# Nanobody variants against a GIY-YIG domain-containing protein

The target was a GIY-YIG domain-containing protein from Poribacteria bacterium.

Target sequence: MSKIEDFAFYGVTGHQYIFQVYPIGTEFKDIGGVYIFSRREINSQGSGTHNLLYIGQSISFPRRLTRLHDKWNSVFRNGGNCVCVYSDLNDGNRNKIEEDLIRKYQPPLNKRFE

Starting nanobody, numbered sequentially along the chain: QVQLQESGGGLVMTGGSLRLSCAVSGRTFSSLDMAWFRQAPGKEREFVSGMSGVSGITYSADSVKDRFTISRDKTKNTVYLQMNSLKPEDTAVYYCAARPLNFAGSNRAVSGYDYWGQGTQVTVSS

All structures were predicted, and the binding outcomes were computed from their interfaces rather than measured.

## 1. N102D

N102D was predicted to be severely damaging relative to the starting design, the first reference. In the binder's CDR3 loop, Asn102 had hydrogen-bonded to the backbone of target Leu52 and rested against target Pro108. The variant could not be placed reliably. Aspartate has a similar shape, but its charged side chain cannot donate a hydrogen bond, which probably mattered here.

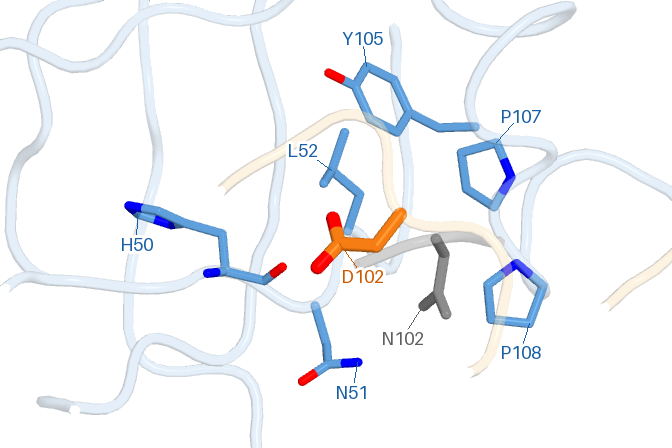
N102D overlaid on the reference pose, with the old side chain gray, the new one orange and target residues, including Leu52 and Pro108, blue. These views use one predicted model apiece and draw its polar contacts as dashes; some don't hold up in repeat predictions, and the text doesn't count them.

## 2. F103D

The predicted effect of F103D was strongly negative. Phe103 of CDR3 had lain against target Thr49, whereas aspartate gave no dependable binding mode. A short, negatively charged group may be a poor cover for that surface.

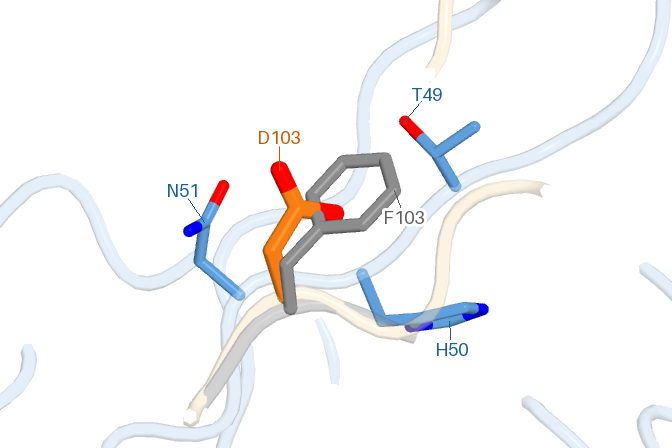
F103D on the reference pose, beside target Thr49, His50 and Asn51.

## 3. N102K

N102K was predicted to be highly damaging. The binder's placement became uncertain, plausibly because a long, charged lysine could not reproduce the compact amide's fit against target Pro108 and the Leu52 backbone.

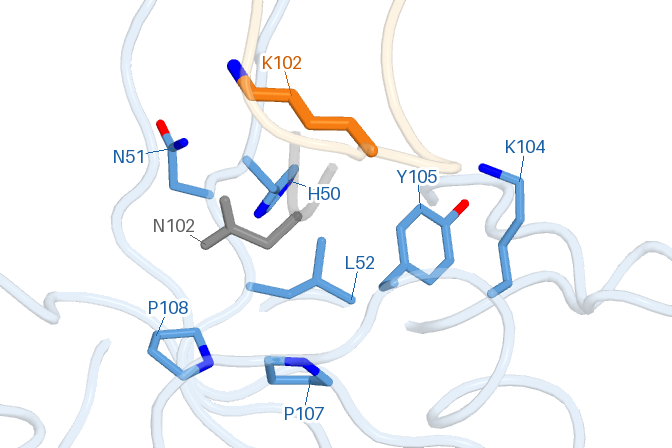
N102K superimposed on the reference pose, near target Leu52, Lys104 and Pro108.

## 4. A104V

A104V had a large negative predicted effect. Ala104 of CDR3 had nestled against target Phe7, Phe9 and Tyr105 while sharing a backbone hydrogen bond with target His50. No convincing complex emerged with valine, whose branched side chain may have crowded these aromatic rings.

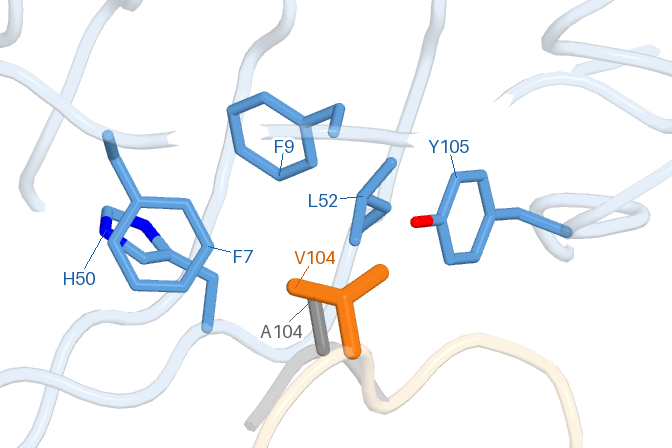
A104V on the reference pose, among target Phe7, Phe9, His50 and Tyr105.

## 5. F103Y and G105P

Together, F103Y and G105P were predicted to be very damaging. In CDR3, Phe103 had leaned on target Thr49, and Gly105 had grazed target Phe7 and Thr49. Tyrosine added a hydroxyl and proline restricted the backbone, but the resulting uncertain placement could not be blamed on either alone.

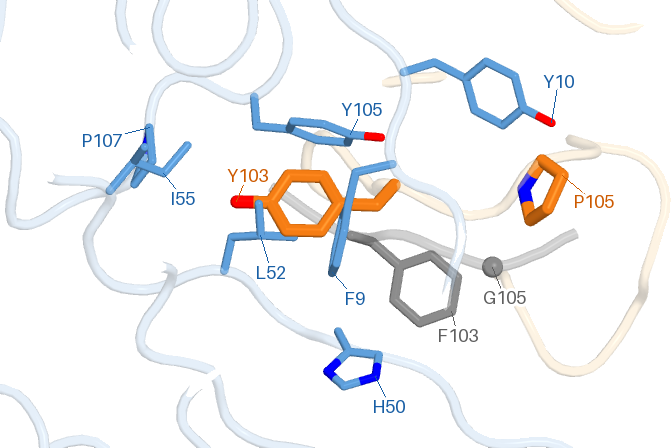
F103Y and G105P overlaid on the reference pose, with target Phe9, His50, Leu52 and Tyr105.

## 6. F103H

F103H was predicted to be tolerated, with no clear gain, so the reference stayed. Histidine exchanged phenylalanine's packing against target Thr49 for glancing contacts with target Thr49, His50 and Asn51. A strongly hydrophobic ring therefore seemed dispensable.

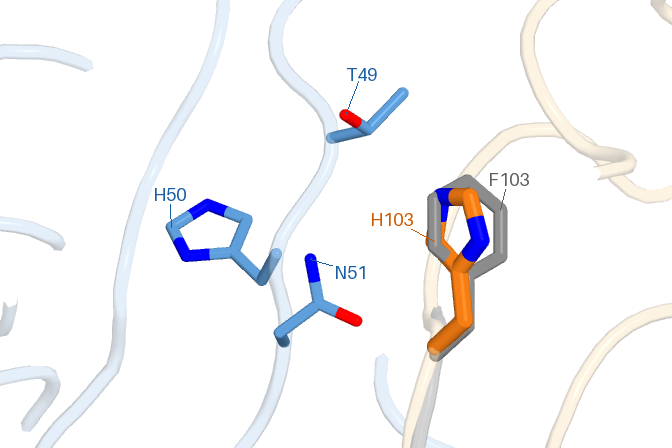
F103H beside target Thr49, His50 and Asn51.

## 7. V54Y

For V54Y, the predicted effect was negative. Val54 of CDR2 had only brushed target Arg103, Lys104 and Gln106. Tyrosine offered more surface but left the binding geometry in doubt, suggesting that a large ring was hard to accommodate.

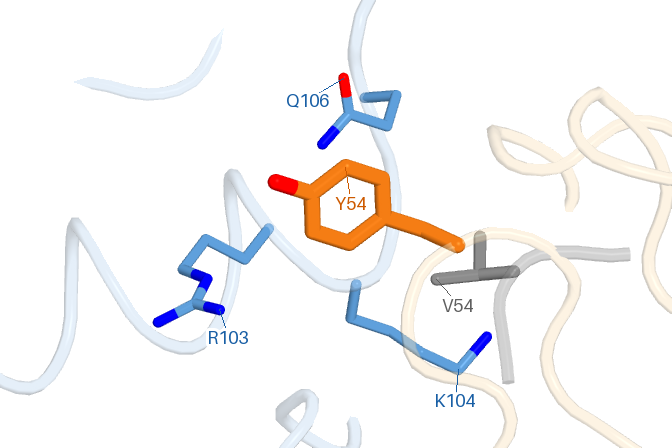
V54Y near target Arg103, Lys104 and Gln106.

## 8. L101A

L101A was predicted to be strongly damaging. Leu101 of CDR3 had packed against target Gln106, and the alanine variant had no trustworthy pose. A methyl group was probably too short to preserve that contact.

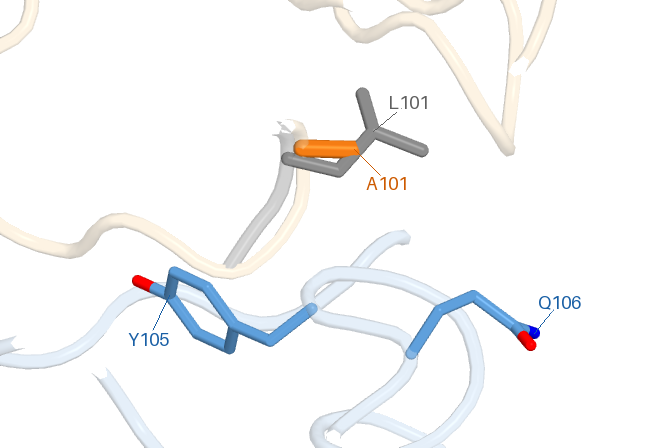
L101A next to target Tyr105 and Gln106.

## 9. L101N

The replacement L101N had a sharply negative predicted effect. Asparagine is closer to leucine in size, yet it too gave no reliable complex. Packing against target Gln106 seemed to require nonpolar character as well as reach.

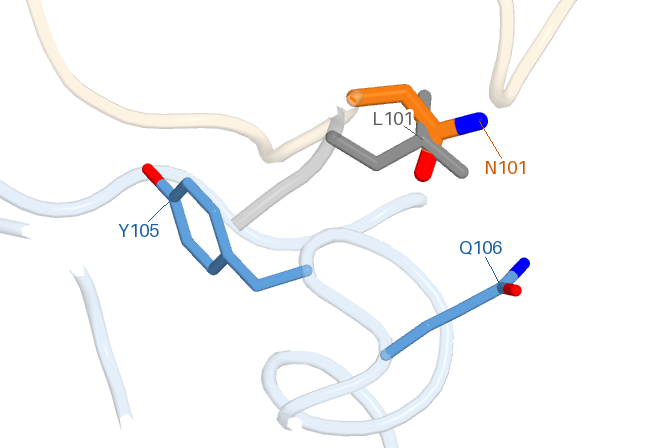
L101N on the reference pose, next to target Tyr105 and Gln106.

## 10. S52Y

S52Y was predicted to be advantageous, and this variant became the reference. Ser52 of CDR2 had made no consistent target contact, whereas Tyr52 lay against target Lys104. An aromatic ring can cover the hydrocarbon stem of a lysine, a likely source of the gain.

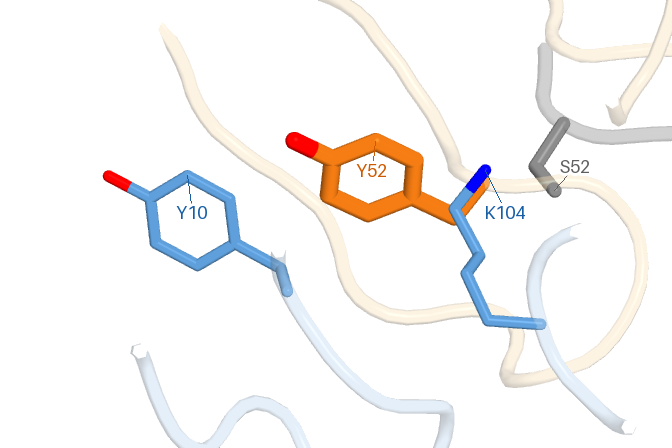
S52Y with target Tyr10 and Lys104.

## 11. A104G

Against the reference carrying Tyr52, the predicted effect of A104G was strongly negative. Glycine removed the methyl group facing target Phe7, Phe9 and Tyr105, and the pose became uncertain. Both lost packing and a more flexible loop could have contributed.

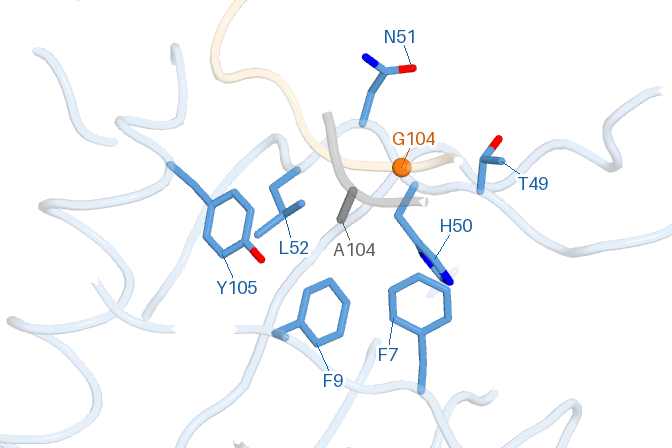
A104G overlaid on the reference pose, among target Phe7, Phe9 and Tyr105.

## 12. A104I

A104I was predicted to be severely damaging. Although isoleucine is chemically suited to aromatic neighbours, no dependable arrangement was found. Its bulk may have kept the binder's backbone from approaching target His50.

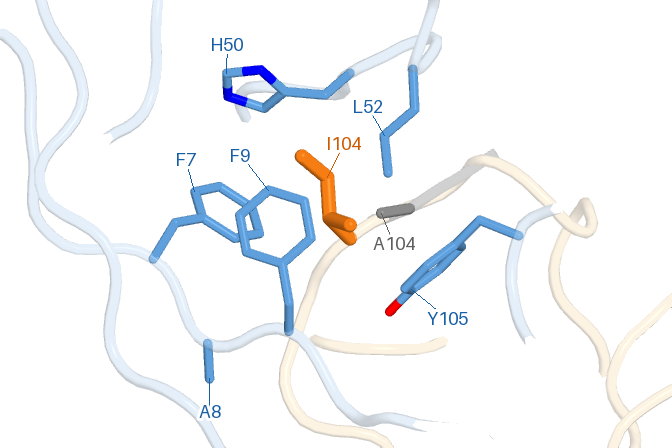
A104I with target Phe7, Phe9, His50 and Tyr105.

## 13. G105R

A large negative predicted effect followed from G105R. Binder Gly105 had only skimmed target Phe7 and Thr49, so lost contacts hardly explained why the variant could not be placed with confidence. The loop may need glycine's small size or unusual backbone freedom.

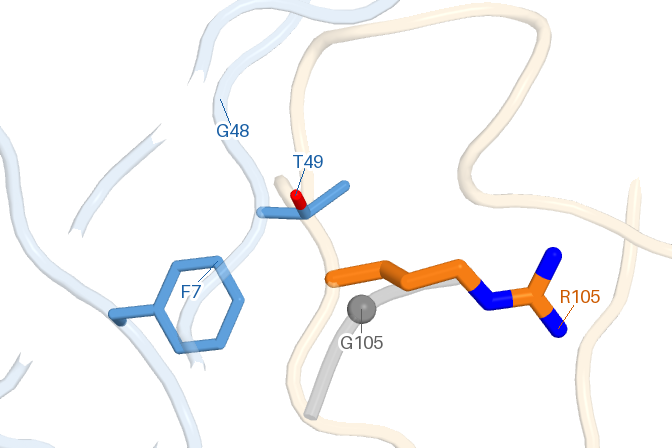
G105R near target Phe7, Gly48 and Thr49.

## 14. A104V

Repeated with binder Tyr52 present, A104V was again predicted to be highly damaging. Alanine's fit against the target's aromatic cluster gave way to an unreliable pose. The added CDR2 contact evidently could not compensate.

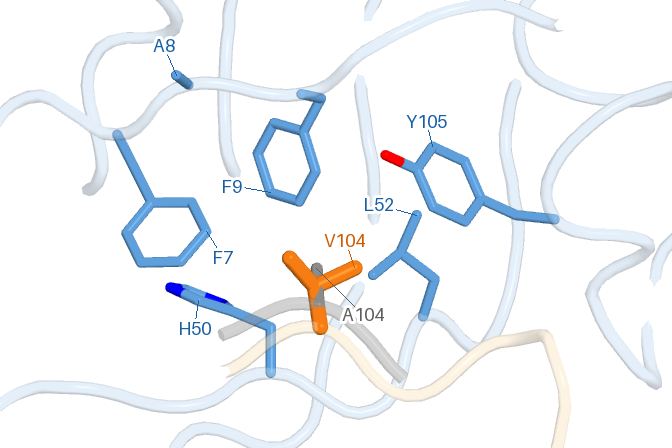
A104V among target Phe7, Phe9, Leu52 and Tyr105.

## 15. G105P

On its own, G105P had a strongly negative predicted effect. No credible complex remained, consistent with a need for a small, flexible residue beside target Phe7 and Thr49. Proline could thus have accounted for variant 5, although the effect of F103Y remained unknown.

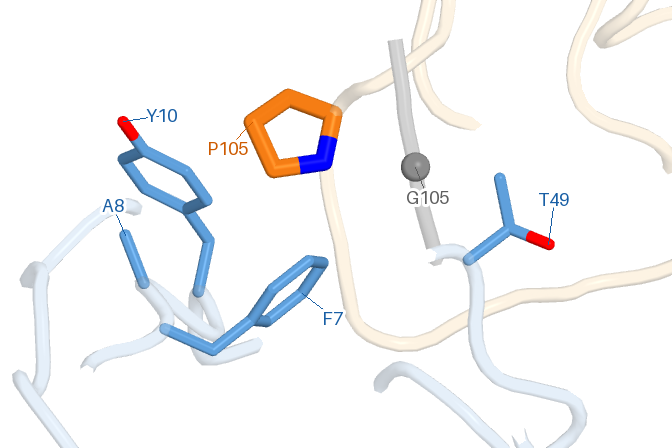
G105P on the reference pose, near target Phe7 and Thr49.

## 16. F103R

The predicted effect of F103R was positive, and it joined S52Y in the reference. Arg103 preserved the packing against target Thr49 and added a hydrogen bond to target Asn51. Its long stem apparently stood in for the ring while its tip supplied a donor. Histidine had reached these residues only lightly, and aspartate offered neither feature.

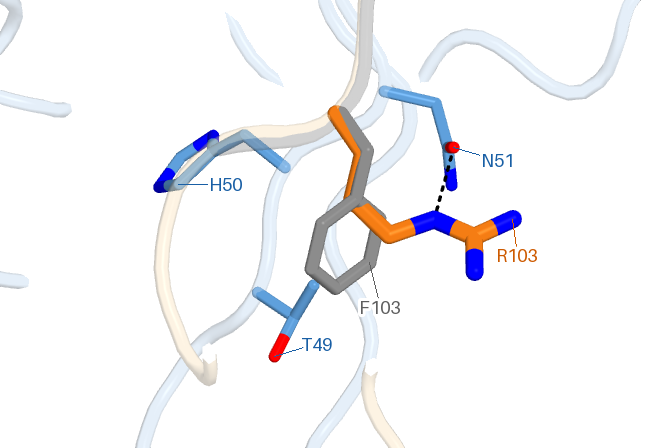
F103R beside target Thr49, His50 and Asn51.

## 17. V54A and S111E

The combination of V54A and S111E was predicted to be highly advantageous, and both entered the reference. Binder Val54 had by then been resting on target Val12, whereas Ala54 sat against target Lys104. In CDR3, Ser111 had scarcely reached target Asn43 and Ser44. The longer Glu111 packed against both and hydrogen-bonded to the backbone and side chain of Ser44, donors well suited to a carboxylate.

Elsewhere, binder Asn102 regained packing with target Pro108, binder Ser106 settled against target Thr49, and binder Asp33 lost a salt bridge to target Lys104. The new contacts plausibly outweighed that loss, but neither replacement was tested separately.

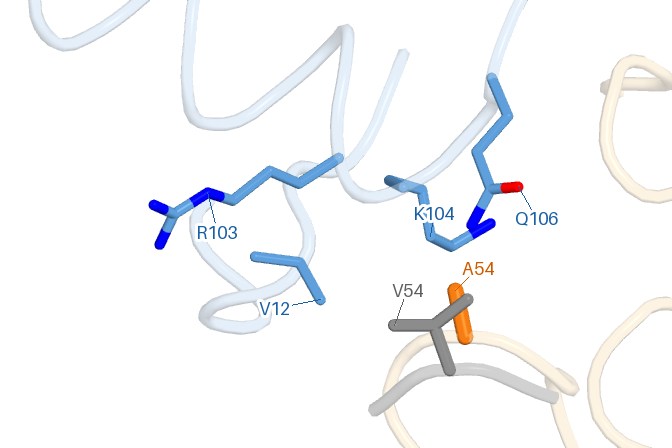
V54A with target Val12, Arg103, Lys104 and Gln106.

## 18. A54Y

A54Y was predicted to be very damaging, so alanine was retained. Tyrosine traded the contact with target Lys104 for packing against target Val12, Arg103 and Gln106, while binder Ser55 lost its hold on Val12. The ring may have displaced CDR2, in keeping with variant 7.

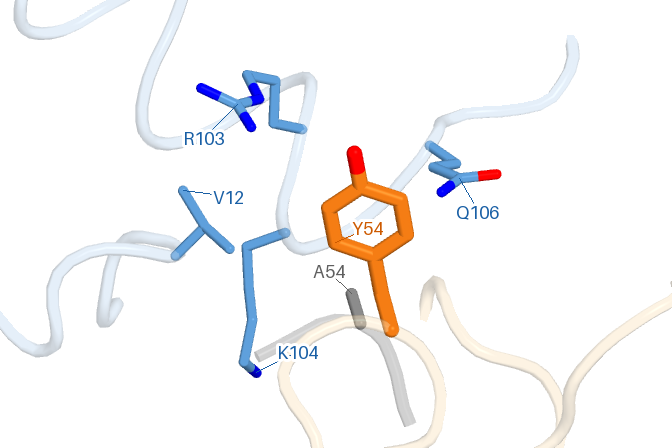
A54Y near target Val12, Arg103, Lys104 and Gln106.

## The final design and what the target favored

Variant 17 was the best overall, carrying S52Y, V54A, F103R and S111E. Its interface was modelled with confidence, and its predicted advantage over the start was large.

Final sequence: QVQLQESGGGLVMTGGSLRLSCAVSGRTFSSLDMAWFRQAPGKEREFVSGMYGASGITYSADSVKDRFTISRDKTKNTVYLQMNSLKPEDTAVYYCAARPLNRAGSNRAVEGYDYWGQGTQVTVSS

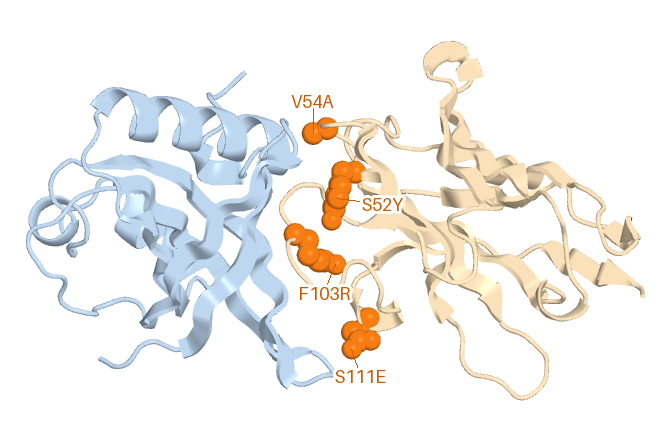
The whole final complex, with the target pale blue, the binder pale orange and the side chains that differ from the start as orange spheres.

The predictions favored a closely fitted CDR3 core. It had nonpolar Leu101 against target Gln106, the neutral amide of Asn102 at the target's Leu52 backbone, and the methyl of Ala104 against target Phe7, Phe9 and Tyr105, followed by the binder's flexible Gly105. Binder position 103 allowed more variety and did best with arginine, a long donor reaching target Thr49 and Asn51.

Around that core, the models favored aromatic Tyr52 against target Lys104. They also favored, as a pair, small Ala54 beside the same lysine and Glu111 accepting hydrogen bonds from target Ser44.

On the binder, the predictions argued against a shorter or polar residue at 101, either charge at 102, aspartate at 103, glycine or branched side chains at 104, proline or arginine at 105, and a bulky tyrosine at 54.